# Tuning a minibinder against a DUF192 domain-containing protein

The target is a DUF192 domain-containing protein.

Target sequence: MKRGALYRAGSDQCLVPEASLTATAWERMRGLLGKPALRAGQGLIIDPCPSVHTFGMGYPLDLAFLDSRWRVLKLVRELPPLRWAGCAAARATLELPPGMLDAAGIATGDVLEWRET

Starting binder: LKKLLKKLKKIFKKIKKILKKIEKKFVAYYDKKIAKATSKKKKKKLEEDKENVIDFFAFMRFQANNIIEILQELIN

Predicted starting complex, target first:
């Protein structure tokens, strides 16, 4: 699991200060399962990942589906447990605590940049 | 051991193909029902159900791809 932060592309505007990026197939399969719930300012980027599920989760998630250029294609706010969501054109999926898409000001069409720390 | 891992890898590749075939059948079913729907509310419900099915099969193929990658790493 790589550690880093998520920024709006071409700026110093930090959107998610603790953004982990998956590095292995094991990490992509696990996602957030068996981990403490994400706190404010934390996120998980699963790459490659066109679709996610919330089976085995006890809390809802905010999701952003990103293309290969880190452009936001689709947002799903507060996806409840026992659901799945996807975007066929997406390369990666950003998972956030509920409400954090709005708090970070992330919108469809935004271009994001992950910077390793 | 490597011979068994290569057989398992082939099995998961076949599972991916089967998953895509099943998805196509569900999509065709929903497309037919959506074309016949006379109500905006019923049509919207059917479109949502179709999208959920597509997302489910995409998730299943995503996990199969991860398993195939793990198997290839073990073969190497």
């Amino acid at each position: 699991m790589k550690r880093g932060a998520l920024y709006r592309a071409g700026s110093d505007q930090c959107l998610v200060p603790e953004a982990s990026l998956t590095a292995t197939a094991w990490e992509r399969m696990r996602g957030l399962l068996g981990k403490p719930a994400l706190r404010a300012g934390q996120g998980l980027i699963i790459d490659p990942c066109p679709s996610v599920h919330t089976f085995g989760m006890g809390y809802p998630l905010d999701l952003a589906f990103l293309d290969s250029r880190w452009r936001v294609l689709k947002l799903v706010r507060e996806l409840p447990p026992l659901r799945w969501a996807g975007c066929a054109a997406a390369r990666a999926t950003l998972e956030l605590p509920p409400g954090m898409l709005d708090a970070a000001g992330i919108a469809t069409g935004d271009v994001l940049e992950w910077r390793e720390t | 051991l490597k011979k068994l891992l290569k057989k398992l890898k082939k099995i998961f590749k076949k599972i991916k193909k089967i998953l895509k075939k099943i998805e196509k059948k569900f999509v065709a079913y929903y497309d037919k029902k959506i074309a016949k729907a006379t109500s905006k509310k019923k049509k919207k419900k059917l479109e949502e159900d179709k999208e959920n099915v597509i997302d489910f099969f995409a998730f299943m193929r995503f996990q199969a791809n991860n398993i195939i990658e793990i198997l290839q790493e073990l073969i190497n």

Every structure and binding outcome described here is a computational prediction, not a measurement.

## Round 1: I75->L

The I75->L change seems to do nothing to predicted binding. Position 75 sits near the end of the binder's second helix, where neither side chain keeps a lasting contact with the target. The starting binder remains the parent sequence, the best design so far and the base for the next substitution.

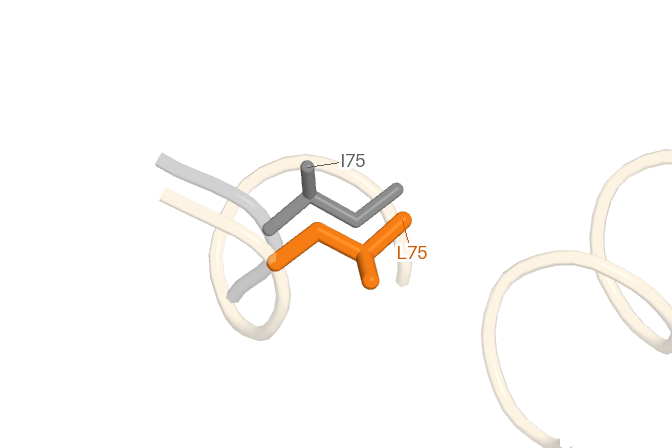
I75->L, with the old side chain gray and the new one orange; target residues, blue in close-ups, are too distant to appear. In every panel, a dashed line is a polar contact in that particular model; the text follows the consensus of the predictions, so the two can differ.

## Round 2: F62->Y

F62->Y in the binder is expected to lower affinity for the target. F62, also on helix 2, rests against the target's R28, C49 and P50, while the tyrosine variant cannot be placed reliably. Tyrosine adds only a hydroxyl, which suggests this site has little room or no partner for a polar group. F62 stays.

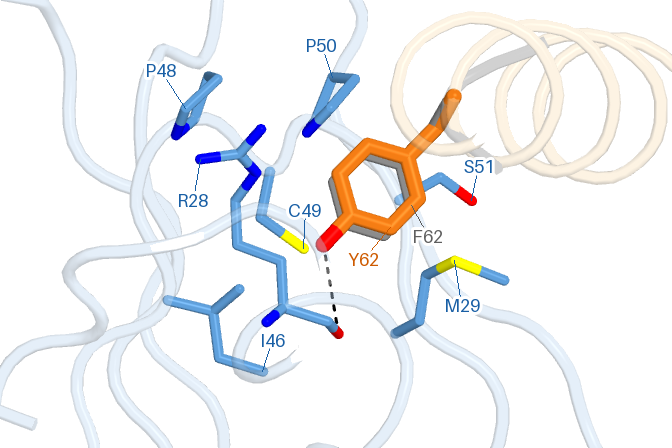
F62->Y beside target residues R28, C49 and P50.

## Round 3: D55->Q

With D55->Q in place, the binder is predicted to match the parent sequence. Both residues lie against the target's W84, A85 and G86, make a backbone hydrogen bond to S51, and hydrogen bond to the backbone of G86. The negative charge therefore looks dispensable, but with nothing gained, D55 stays.

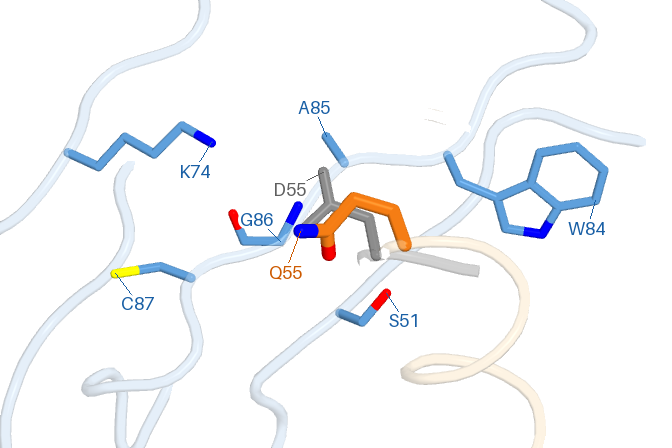
D55->Q near target residues S51, W84, A85 and G86.

## Round 4: D55->E and E69->A

The binder bearing D55->E and E69->A is modelled to engage the target less tightly than the parent sequence does. Alanine cannot keep E69's salt bridge to target R28 and offers less surface to target A25, while glutamate lengthens the side chain at 55. The variant's placement is uncertain, and either substitution could be responsible. Neither is kept.

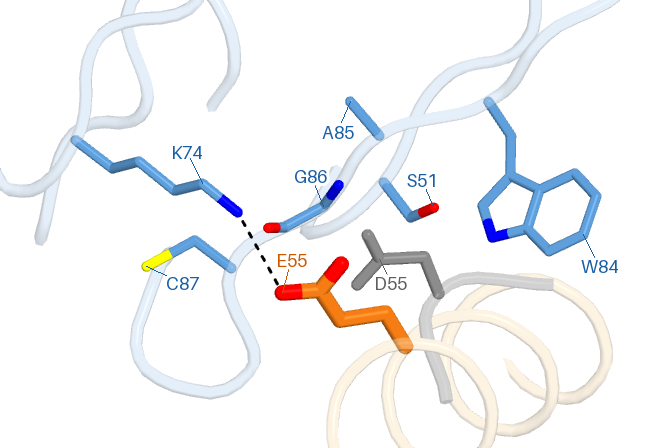
D55->E near target residues S51, K74 and G86.

## Round 5: Q63->M

When Q63->M is introduced into the parent sequence, predicted binding to the target improves. Both side chains touch target M29, so the partner is unchanged. A flexible, nonpolar methionine probably suits that greasy neighbor better than a polar amide does. M63 is carried forward.

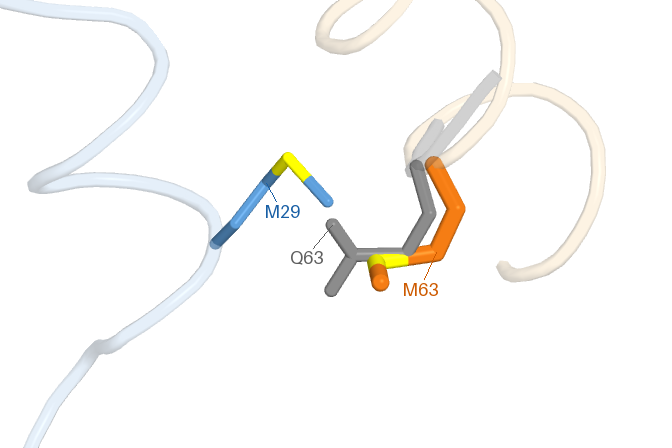
Q63->M next to target M29.

## Round 6: D55->T

Put simply, D55->T should leave this binder sticking just as before, according to the prediction. Threonine keeps the backbone hydrogen bond to target S51 and still touches G86. It gives up the target's A85, the hydrogen bond to G86, and a salt bridge that D55 makes with K74 in this parent. Those interactions apparently add little here. D55 is retained.

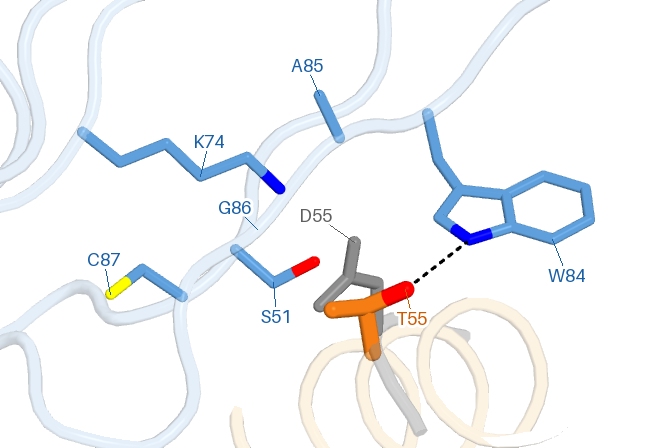
D55->T with target residues S51, K74, A85 and G86.

## Round 7: F62->T and M63->I

The combined F62->T and M63->I change seems to hurt predicted binding badly. In the parent, F62 nestles among target R28, I46, C49 and P50, and M63 meets target M29. The variant has no dependable bound arrangement. A small threonine probably cannot fill the ring's space, though the branched isoleucine may also contribute. Both are dropped.

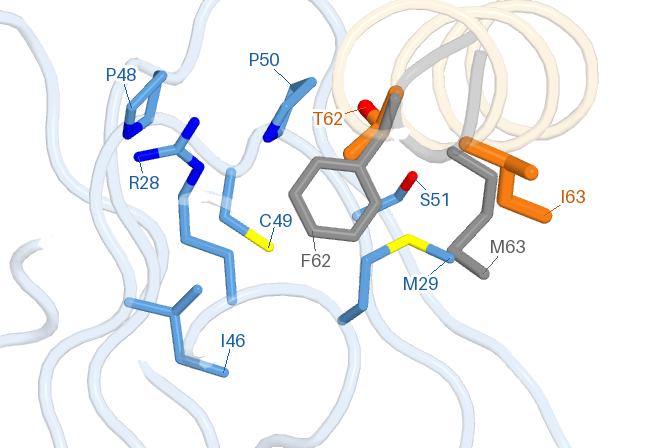
F62->T and M63->I among target residues R28, M29, I46, C49 and P50.

## Round 8: A58->M and F59->Y

A58->M and F59->Y in the binder are expected to raise affinity for the target greatly. A58 only grazes target S51, whereas methionine reaches P50, G86, C87 and A88. Y59 keeps the old ring's contacts with target S51, V52 and H53, adds W84, and forms a hydrogen bond to H53.

Nearby, binder D55 and M60 gain contact with target W84, while binder N52 loses its backbone hydrogen bond to W84 and D55 loses its salt bridge to target K74. More buried surface and a polar group with a partner plausibly explain the gain, but the credit cannot be divided between the substitutions. Both join the parent sequence.

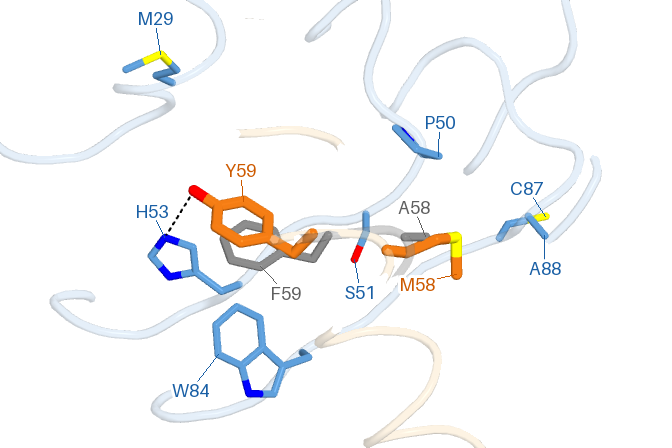
A58->M and F59->Y with target residues P50, S51, H53, W84, C87 and A88.

## Round 9: M58->D and R61->I

With M58->D and R61->I in place, the binder is predicted to underperform the parent sequence. Aspartate merely brushes target S51 and A88, abandoning methionine's broad contact, and binder M60 loses target W84. Position 61 has no stable contact before or after, so the short, charged residue at 58 is the likelier cause. The parent is unchanged.

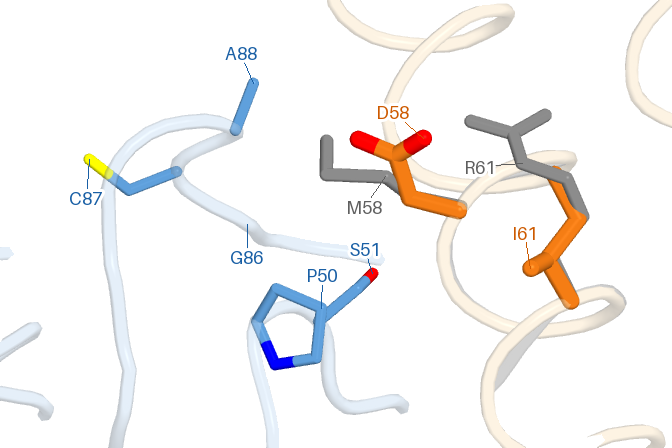
M58->D and R61->I near target residues P50, S51, G86, C87 and A88.

## Round 10: F56->I

The binder bearing F56->I is modelled to engage the target more tightly than the parent sequence does. Either residue leans on target W84. Binder M58 picks up target S51, while binder D55 and M60 lose W84. These shifts do not clearly explain the improvement. I56 is carried forward.

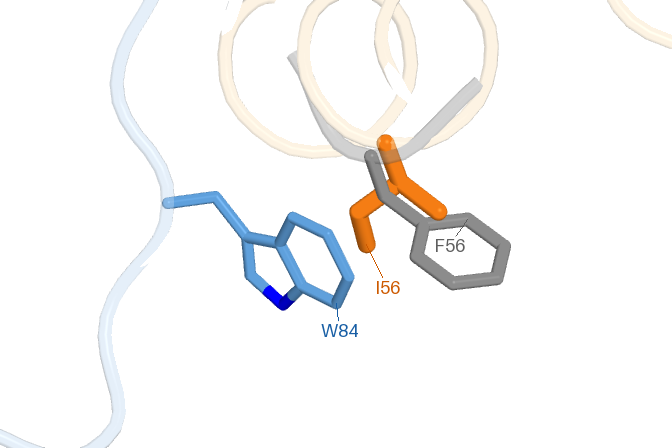
F56->I beside target W84.

## Round 11: I56->F and F62->E

When I56->F and F62->E are introduced into the parent sequence, computed binding declines sharply. F56 still touches target W84, but it undoes the previous gain. Where F62 spans target R28, I46, P48, C49 and P50, glutamate reaches only P50, and binder Y59 also loses target V52. Putting a charge in this largely nonpolar site probably adds substantially to the cost of the reversal. Neither is kept.

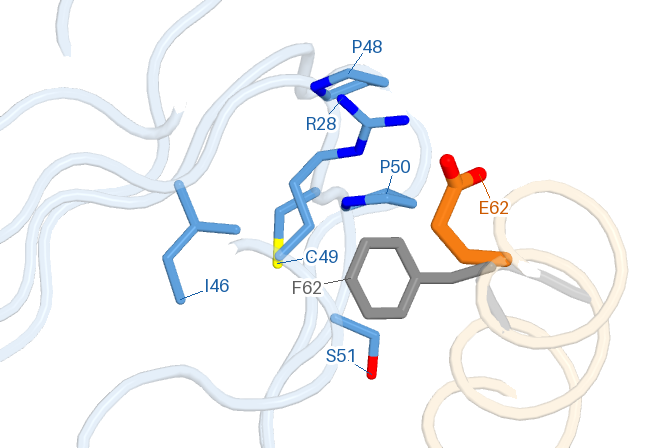
F62->E among target residues R28, I46, P48, C49 and P50.

## Round 12: F62->D and E69->G

Put simply, F62->D and E69->G are predicted to make this binder stick far less tightly. No trustworthy bound structure emerges. The pair removes both the ring at 62 and the salt bridge from 69 to target R28, and glycine also tends to destabilize helices. Any of these could contribute, and both substitutions are discarded.

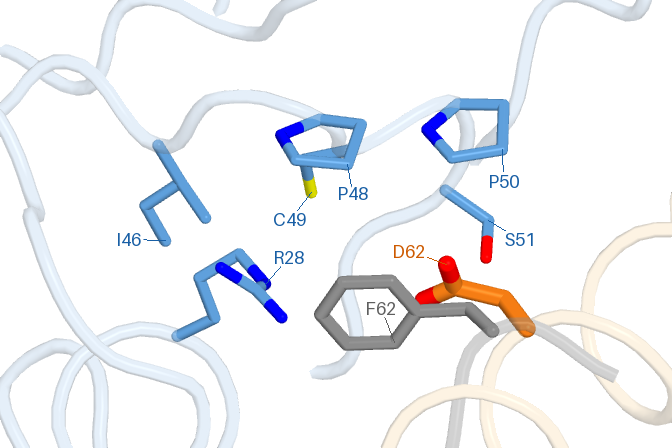
F62->D near target residues R28, I46 and P50.

## Round 13: F62->K

The F62->K change seems to hurt a great deal in the prediction. Lysine keeps target C49 and P50 and adds a hydrogen bond to the S51 backbone, but loses R28, I46 and P48. The new bond apparently cannot replace the ring's packing, and a positive charge near R28 may be unfavorable too. F62 stays.

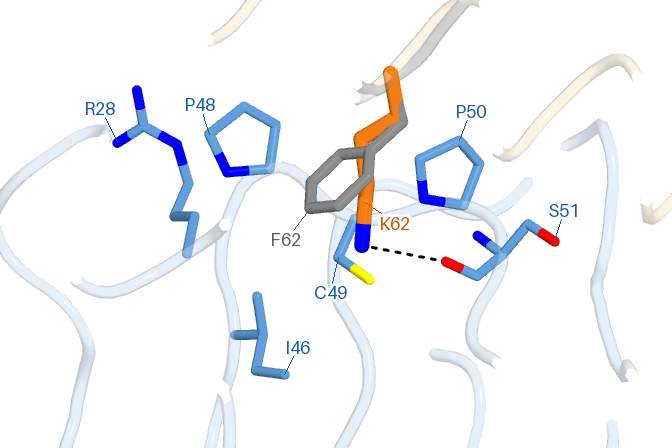
F62->K with target residues R28, C49, P50 and S51.

## Round 14: I67->W

I67->W in the binder is expected to leave affinity for the target intact. Tryptophan preserves isoleucine's contact with target M29 and extends to W26. The position seems to accept a larger hydrophobic group without rewarding the extra contact, so I67 remains.

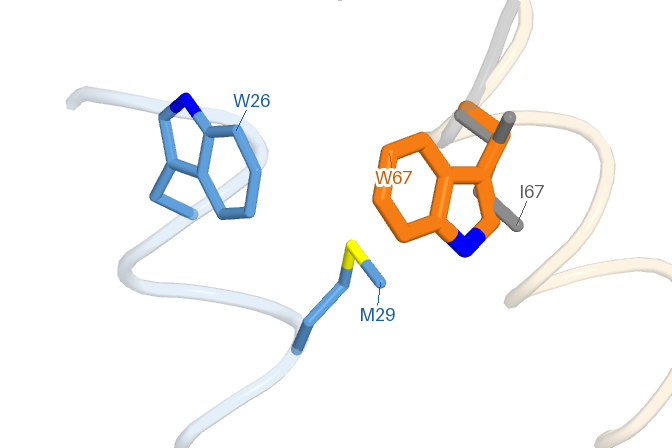
I67->W beside target residues W26 and M29.

## Round 15: D55->L and I67->E

With D55->L and I67->E in place, the binder is predicted to underperform the parent sequence by a wide margin. Leucine gains target W84 but loses the hydrogen bond to the G86 backbone, and binder M58 trades target G86 for P50. Glutamate at 67 hardly reaches target M29.

Since threonine at 55 gives up the same hydrogen bond harmlessly, the lost hydrophobic contact at 67 is the stronger suspect, although this round does not isolate it. Both are dropped.

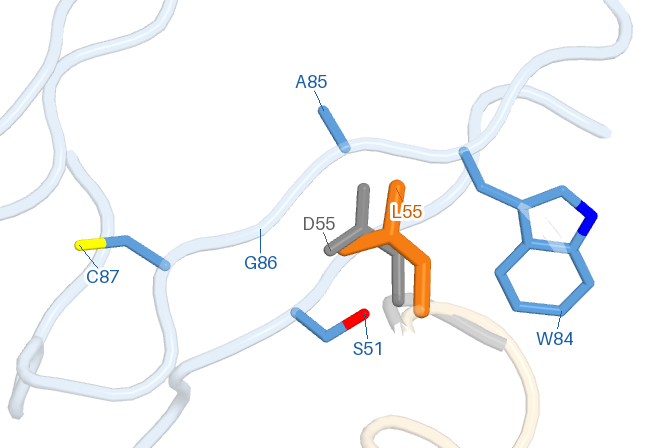
D55->L near target residues S51, W84, A85 and G86.

## Round 16: Y59->E and N66->F

The binder bearing Y59->E and N66->F is modelled to engage the target far less tightly than the parent sequence does. Glutamate removes the ring that covers target S51, V52, H53 and W84. Phenylalanine cannot make N66's hydrogen bond to target R28, and brings bulk beside A25 and M29. With no reliable placement for the variant, the cause remains open. The parent stands.

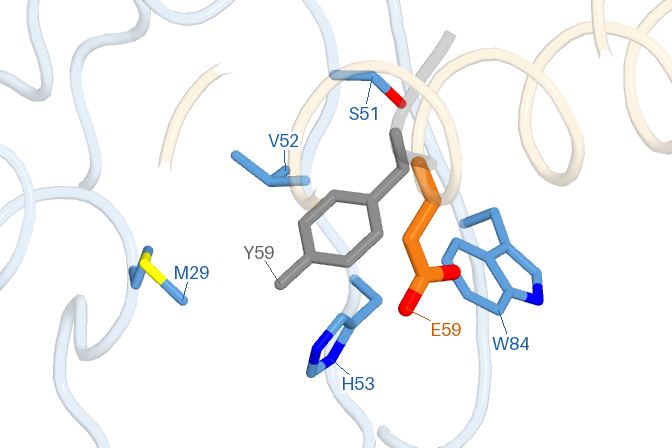
Y59->E, with the variant overlaid on the earlier design's pose, near target residues S51, V52, H53 and W84.

## Round 17: N66->K

When N66->K is introduced into the parent sequence, predicted binding falls steeply. N66 fits against target A25 and M29 while hydrogen bonding to R28. The lysine variant's position is unresolved, but a longer, positive side chain would probably lose that bond and repel the arginine. N66 stays.

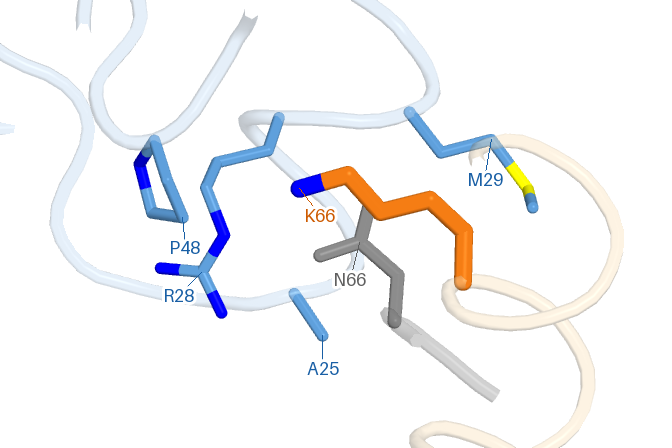
N66->K with target residues A25, R28 and M29.

## The design with F56->I, A58->M, F59->Y and Q63->M

The best design overall comes from round 10. It is predicted to bind far better than the starting binder, and its interface is modelled with confidence.

Final binder: LKKLLKKLKKIFKKIKKILKKIEKKFVAYYDKKIAKATSKKKKKKLEEDKENVIDIFMYMRFMANNIIEILQELIN

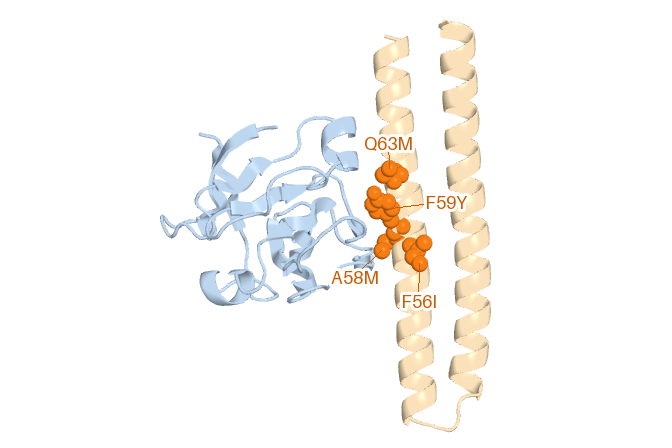
The final complex, with the target pale blue, the binder pale orange, and side chains that differ from the start as orange spheres.

## What this target wants from a binder

The predictions favor a helix that presents hydrophobic side chains alongside a few well-matched polar ones. At binder position 62 they favor phenylalanine, against target R28, I46 and the P48 to P50 loop. Every variant that replaces it fares worse, even with tyrosine.

They also favor methionine at 58 together with tyrosine at 59, reaching target G86 to A88 and H53 respectively. Isoleucine is preferred to phenylalanine at 56, beside target W84. Target M29 appears to want nonpolar company: methionine at 63, and isoleucine or tryptophan at 67. Binder I70 touches target A25 and W26, but is untested.

Around target R28, the predictions favor keeping asparagine at 66 and, less certainly, glutamate at 69. Position 55 accepts aspartate, glutamine or threonine, and 75 takes leucine as readily as isoleucine. They argue against small or charged residues at 62 and lysine at 66. Acidic residues at 58, 59 and 67 also look worth avoiding, though that evidence comes only from paired substitutions.